# Fitting a nanobody to the Gcv operon activator

The nanobody covered a patch of the Gcv operon activator from Raoultella terrigena where helices, a short loop and strands meet. That surface offered hydrophobic side chains, exposed backbone groups and positively charged arginines.

Target sequence: MKKTEQSAEREGWAESGLANDPPLRAVRAFEAIARLGSITLAAQELAISPSAVSHQLKVLEGYLQIPLTERQGRRLTLSLQGREYYRSIRAGV

Starting nanobody: QVQLVESGGGLVQAGGSLRLSCAVSGRTSSDNIMGWFRQAPGKEREFVAGINWDDDTKYVADSAKGRFTISRDNAKNSVYLQMDSLKPEDTALYYCAAIRRGTIGYLNEPEYYEYWGQGTQVTVSS

Computed backbone of the complex, before any changes:
Amino acid sequence: MKKTEQSAEREGWAESGLANDPPLRAVRAFEAIARLGSITLAAQELAISPSAVSHQLKVLEGYLQIPLTERQGRRLTLSLQGREYYRSIRAGV
Amino acid sequence: QVQLVESGGGLVQAGGSLRLSCAVSGRTSSDNIMGWFRQAPGKEREFVAGINWDDDTKYVADSAKGRFTISRDNAKNSVYLQMDSLKPEDTALYYCAAIRRGTIGYLNEPEYYEYWGQGTQVTVSS
Repeated sequence: MKKTEQSAEREGWAESGLANDPPLRAVRAFEAIARLGSITLAAQELAISPSAVSHQLKVLEGYLQIPLTERQGRRLTLSLQGREYYRSIRAGV
Repeated sequence: QVQLVESGGGLVQAGGSLRLSCAVSGRTSSDNIMGWFRQAPGKEREFVAGINWDDDTKYVADSAKGRFTISRDNAKNSVYLQMDSLKPEDTALYYCAAIRRGTIGYLNEPEYYEYWGQGTQVTVSS
């Protein structure tokens, strides 16, 4: 029976346990970026590559459907939504 | 506005040590990343070491790992680069730099640093 694939197709089509909770690895990457101010330092702390950190940030933005960062001139900063989300995950932890 | 003034450069023989200082003024908040870069004549600025001022997390470039140490002193509002086991290839103009609070980037990318000092010369003779 079933159709576990059709259940997945409702949303989050690559979802396998991601449907209702933010991806933990992505939340950890974002928290480290926001706290440390540096993708390099976050990658060092998490023992993964800087490109993997950036990927996890994009995964989280896709999950939340909000921008967590924005460009300010040539610089990247937390967006307003990114700062609010950061506060919420710090309070929950 | 942040202002940075380096000091402590000079002439030293290979194997010797120097301690560079970066006096920081105008910093209004925690979250700043501070870094040391160096530039030899005809070369691009090269990242040496960086520190997150607020939580003391540090990163040292491979070329300096084991020889250079970055640190901070809140009471003196200063960042330091202790350079040991100096080699002639460490000869360069050394700059301290700061990322504006809230900016996210890579420590080794000069474009993410908004504030720069004037530099202090380090010359290592063989």

All structures and binding changes here were computed, and none was confirmed by measurement. Each mutant was built on the parent, the best design up to that point. Numbering runs sequentially along each chain, without an antibody scheme. Residues belong to the nanobody unless marked as the target's.

## 1. p.Asp55Thr and p.Lys58Thr

The model suggested that p.Asp55Thr with p.Lys58Thr, both in CDR2, left affinity higher than before. Position 55 traded a salt bridge with target Arg35 for contact with target Leu36, which plausibly suited threonine's methyl group. Position 58 kept its backbone hydrogen bond to target Gln44. Neither mutation was tested alone, and the pair became the parent.

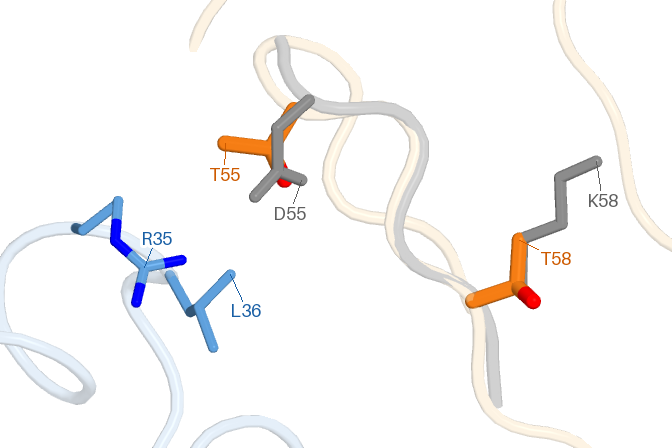
Mutations p.Asp55Thr and p.Lys58Thr with target Arg35 and Leu36; close-ups show old side chains in gray, new ones in orange and target residues in blue. Only one of the repeated predictions is pictured each time, with dashes for its possible hydrogen bonds; the text counts only contacts that most of the models share.

## 2. p.Leu107Ile

In CDR3, p.Leu107Ile seemed to enhance predicted affinity. Isoleucine kept leucine's backbone hydrogen bonds to target Ser38 and Thr40 and its contact with target Leu41. It also nestled against target Thr40, perhaps because it branches nearer the backbone. Gly105 gained a backbone bond to target Gly37, and this mutant became the parent.

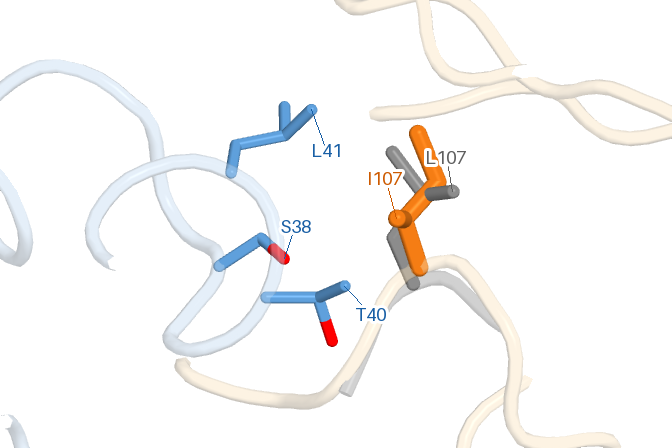
Mutation p.Leu107Ile with target Ser38, Thr40 and Leu41.

## 3. p.Gly105Ser and p.Asn108Asp

With p.Gly105Ser and p.Asn108Asp in CDR3, modelled binding outperformed the parent's. Serine retained glycine's backbone pairing with target Gly37 and Ile39, while adding hydrogen bonds from its hydroxyl to target Gly37 and from its backbone to target Ser38. Asp108 bonded to target Thr40, as asparagine had. The added bonds may have helped, though neither mutation was isolated. Both were carried forward.

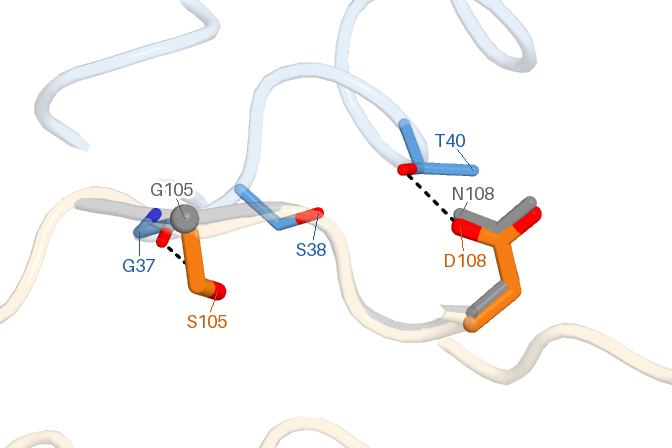
Mutations p.Gly105Ser and p.Asn108Asp with target Gly37, Ser38 and Thr40.

## 4. p.Gly102Leu

If tested, p.Gly102Leu would be expected to come out far behind the parent. This CDR3 glycine had grazed target Arg75, Leu76 and Thr77; leucine brushed only target Thr77. Arg100 lost contact with target Arg75, which formed a salt bridge with Glu114 instead. The loop may have rearranged without gaining useful packing. The parent stayed.

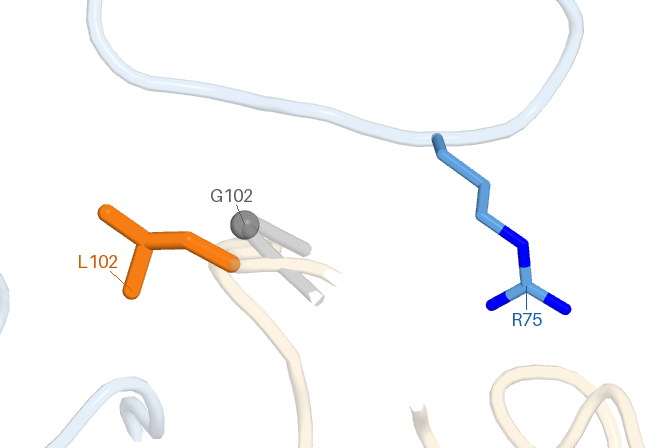
Mutation p.Gly102Leu with target Arg75.

## 5. p.Gly102Leu and p.Thr103Arg

Versus the parent, p.Gly102Leu with its neighbor p.Thr103Arg was predicted to bind far worse. Thr103 had hydrogen-bonded to target Arg75. Arginine kept contact but lost that bond and brought two positive charges together, while Leu102 only skimmed the surface. Since leucine alone had fared similarly, arginine's share was unclear. Both were dropped.

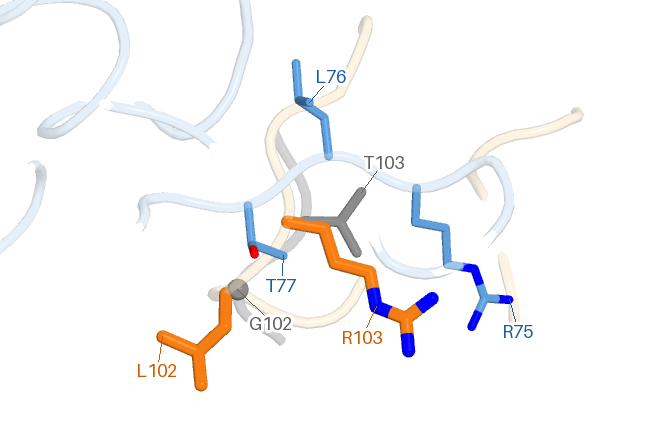
Mutations p.Gly102Leu and p.Thr103Arg with target Arg75, Leu76 and Thr77.

## 6. p.Trp53Leu and p.Gly102Leu

The model suggested that p.Trp53Leu with p.Gly102Leu lowered affinity. Position 53, in CDR2, had no lasting target contact with either side chain, and Leu102 remained peripheral. Tyr106 slipped away from target Pro50. The contacts did not explain why the loss was milder than with p.Gly102Leu alone. The parent stood.

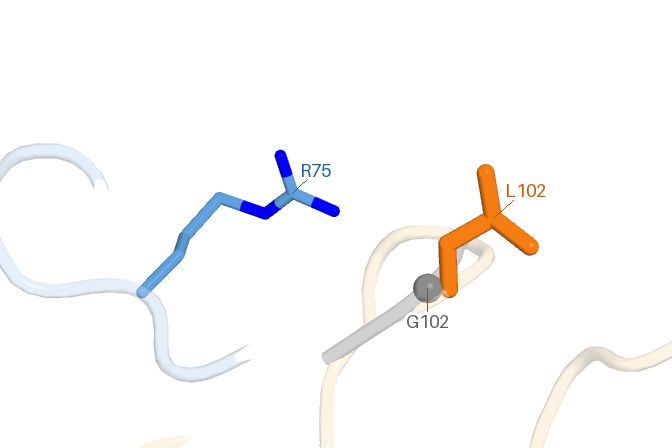
Mutation p.Gly102Leu with target Arg75.

## 7. p.Ile33Asp

In CDR1, p.Ile33Asp seemed to diminish predicted affinity sharply. The nanobody's Ile33 had rested against target Gly37, where a carboxylate might shed water without finding a charged partner. That explanation remained tentative because the mutant could not be placed reliably on the target. Isoleucine was kept.

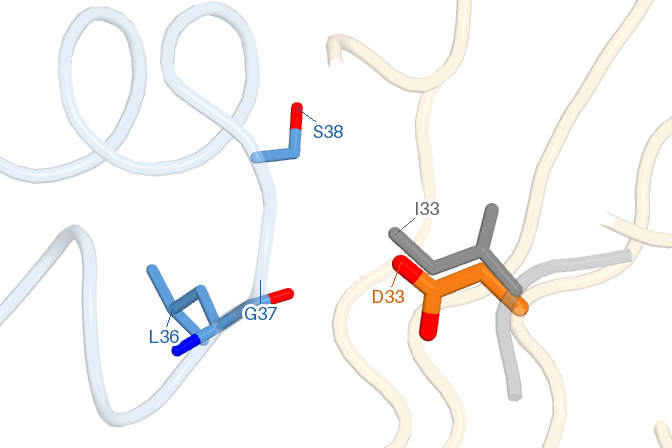
Mutation p.Ile33Asp, laid onto the parent's pose, with target Leu36, Gly37 and Ser38.

## 8. p.Asp31Val and p.Gly102Leu

With p.Asp31Val and p.Gly102Leu, computed binding roughly paralleled the parent's. Position 31, in CDR1, made no consistent target contact before or after. Leu102 lightly touched target Leu76, Thr77, Leu78 and Arg83. Leucine's cost evidently depended on context, although the contacts did not show how valine might offset it. The parent remained.

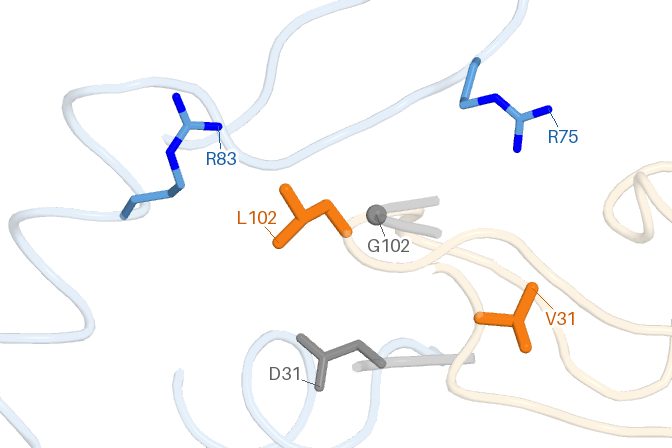
Mutations p.Asp31Val and p.Gly102Leu with target Arg75 and Arg83.

## 9. p.Met34Val and p.Thr103Arg

The pair p.Met34Val and p.Thr103Arg was expected to finish far behind the parent. Neither residue at CDR1 position 34 engaged the target steadily. Arg103 again replaced the hydrogen bond to target Arg75 with a close like charge. Repulsion was plausible, but so was an indirect effect of valine. Neither was retained.

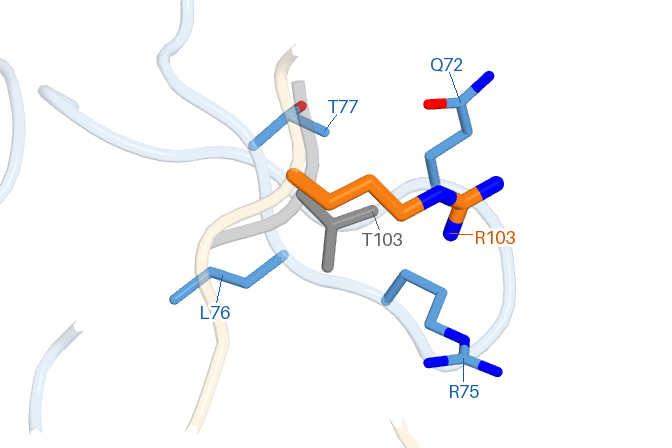
Mutation p.Thr103Arg with target Gln72, Arg75, Leu76 and Thr77.

## 10. p.Thr103Arg and p.Glu109Asp

Versus the parent, p.Thr103Arg with p.Glu109Asp bound worse in the prediction. CDR3 position 109 made no stable target contact either way. Arg103 lay against target Arg75, this time without a close approach of their charges. Threonine's hydrogen bond was missing from all the Arg103 mutants, making it a likelier shared cause than repulsion. The parent held.

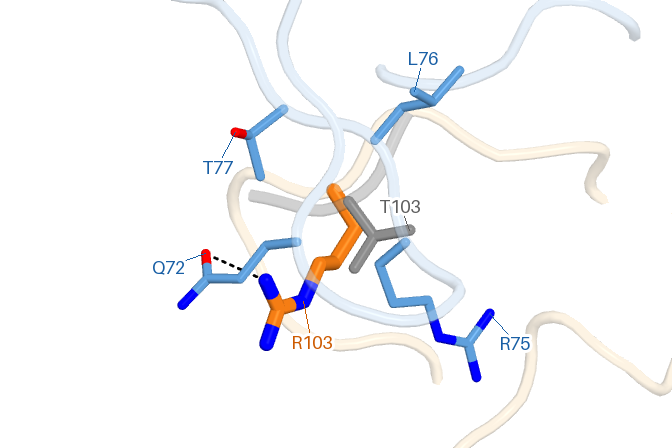
Mutation p.Thr103Arg with target Gln72, Arg75, Leu76 and Thr77.

## 11. p.Arg100Ser and p.Ser105Thr

The model suggested that p.Arg100Ser with p.Ser105Thr, both in CDR3, weakened binding. Arg100 had leaned against target Arg75 despite their like charges; the shorter serine hardly reached it. Thr105 kept the bonds to target Gly37 and Ile39 but lost the backbone bond to target Ser38. Either loss could have outweighed any relief from repulsion, and both mutations were discarded.

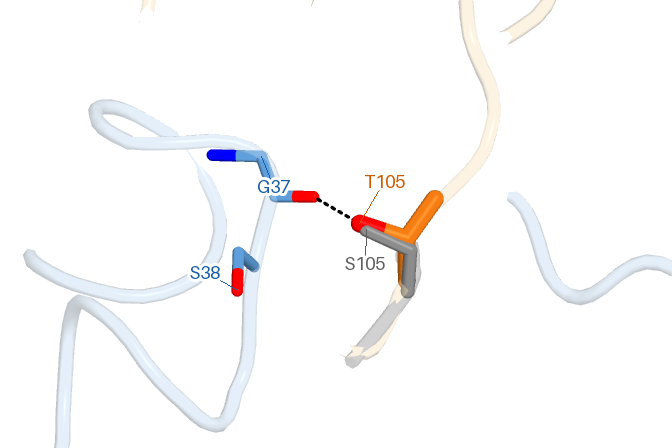
Mutation p.Ser105Thr with target Gly37 and Ser38.

## 12. p.Ile33Leu and p.Ile104Leu

Together, p.Ile33Leu and p.Ile104Leu seemed to reduce modelled affinity. Leu33 still met target Gly37. In CDR3, Ile104 had sat among target Ile33, Ile39, Thr69, Leu76, Thr77 and Leu78. Leucine reached target Gly37 but lost target Ile39 and Thr69, suggesting a poorer fit in this largely hydrophobic pocket. The parent stayed.

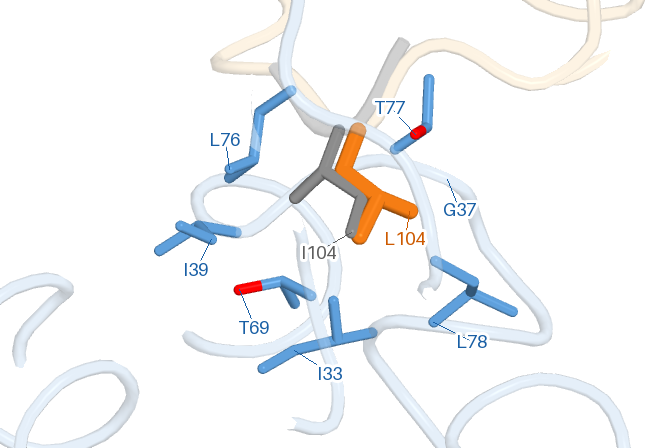
Mutation p.Ile104Leu with target Ile33, Gly37, Ile39, Thr69, Leu76, Thr77 and Leu78.

## 13. p.Ile104Leu

With p.Ile104Leu alone, predicted binding underperformed the parent's. The backbone bond to target Leu76 survived, as did most of the packing, but contact with target Ile39 vanished again. Because the two side chains are isomers, the pocket probably preferred isoleucine for its shape. Isoleucine remained.

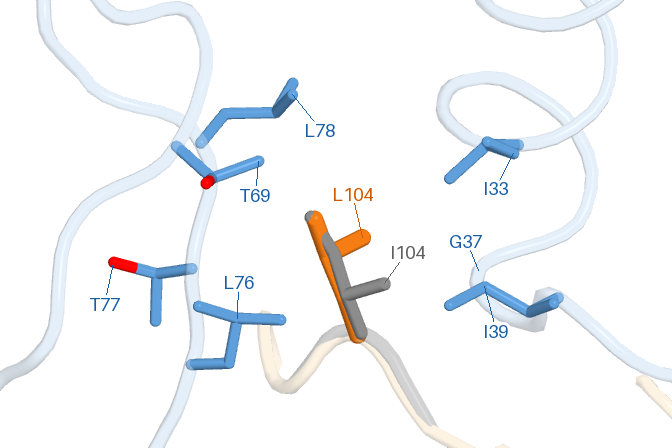
Mutation p.Ile104Leu with target Ile33, Gly37, Ile39, Thr69, Leu76, Thr77 and Leu78.

## 14. p.Ile33Glu and p.Arg100Trp

The combination of p.Ile33Glu and p.Arg100Trp was expected to fall far behind the parent. Glu33 gave up firm contact with target Gly37 and merely skirted that region, while Trp100 only grazed target Arg75. This echoed the result with Asp33, though tryptophan may have shared the blame. Neither was kept.

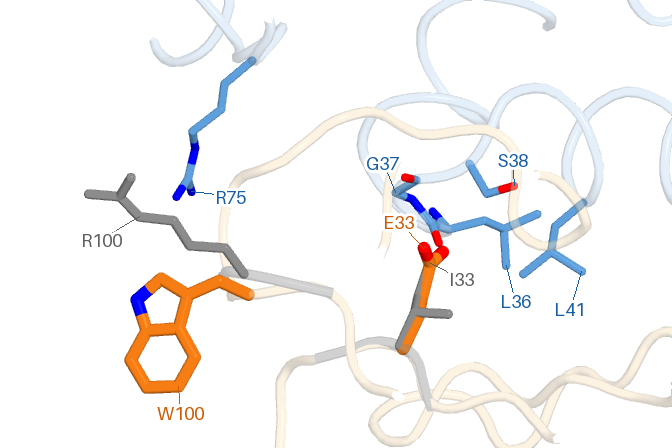
Mutations p.Ile33Glu and p.Arg100Trp with target Leu36, Gly37, Ser38, Leu41 and Arg75.

## 15. p.Tyr59Asp and p.Tyr106Arg

Versus the parent, p.Tyr59Asp with p.Tyr106Arg was computed to bind worse. In CDR2, Tyr59 had covered target Thr40, Leu41 and Gln44, which the small aspartate scarcely reached. In CDR3, Arg106 preserved contact with target Ile39 and a hydrogen bond to target Ser54, but lost target Pro50. Both rings probably supplied useful packing, and both stayed.

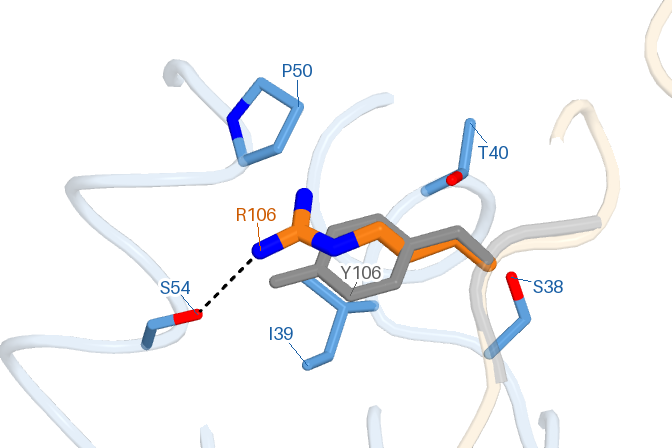
Mutation p.Tyr106Arg with target Ser38, Ile39, Thr40, Pro50 and Ser54.

## 16. p.Asn52Ile

The model suggested that p.Asn52Ile, in CDR2, left affinity far lower. Asparagine had hydrogen-bonded to the backbone of target Leu36, which isoleucine's side chain cannot do. Isoleucine touched target Leu36 and Leu41, but Thr55 and Thr57 both lost contact with target Leu36. The bond may have positioned the whole loop. Asparagine was retained.

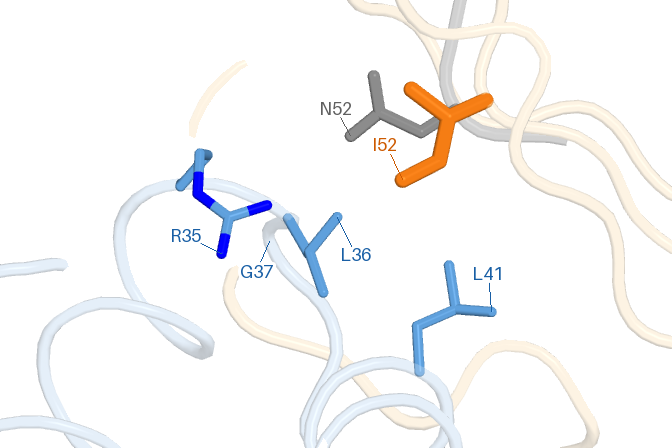
Mutation p.Asn52Ile with target Arg35, Leu36, Gly37 and Leu41.

## What this target wants

The best design was mutant 3, carrying p.Asp55Thr, p.Lys58Thr, p.Gly105Ser, p.Leu107Ile and p.Asn108Asp. It was predicted to bind far better than the starting nanobody, with a confidently modelled interface.

Final nanobody: QVQLVESGGGLVQAGGSLRLSCAVSGRTSSDNIMGWFRQAPGKEREFVAGINWDTDTTYVADSAKGRFTISRDNAKNSVYLQMDSLKPEDTALYYCAAIRRGTISYIDEPEYYEYWGQGTQVTVSS

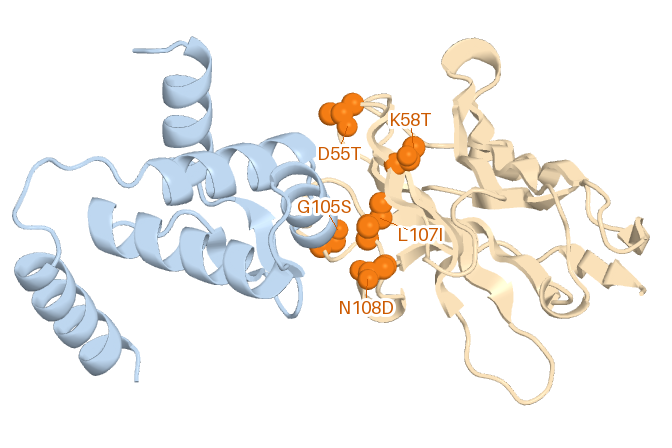
The final complex, with the target pale blue, the nanobody pale orange and side chains that differ from the start as orange spheres.

The predictions favored a CDR3 that combined close packing with backbone hydrogen bonds: isoleucine at 104 in the hydrophobic pocket, a small hydroxyl-bearing serine at 105 along the target's loop, and isoleucine at 107 against target Thr40 and Leu41. Hydrogen bonds from Thr103 to target Arg75 and from Asp108 to target Thr40 flanked that core.

Around it, they favored asparagine's amide at 52 and a hydrophobic residue at 33. Evidence from paired mutations also supported threonines at 55 and 58, tyrosines at 59 and 106, and arginine at 100.

The predictions argued against acidic residues at 33, leucine at 104, arginine at 103 and, in most contexts, leucine at 102. They also argued against trading the backbone-directed hydrogen bond at 52 for hydrophobic contact.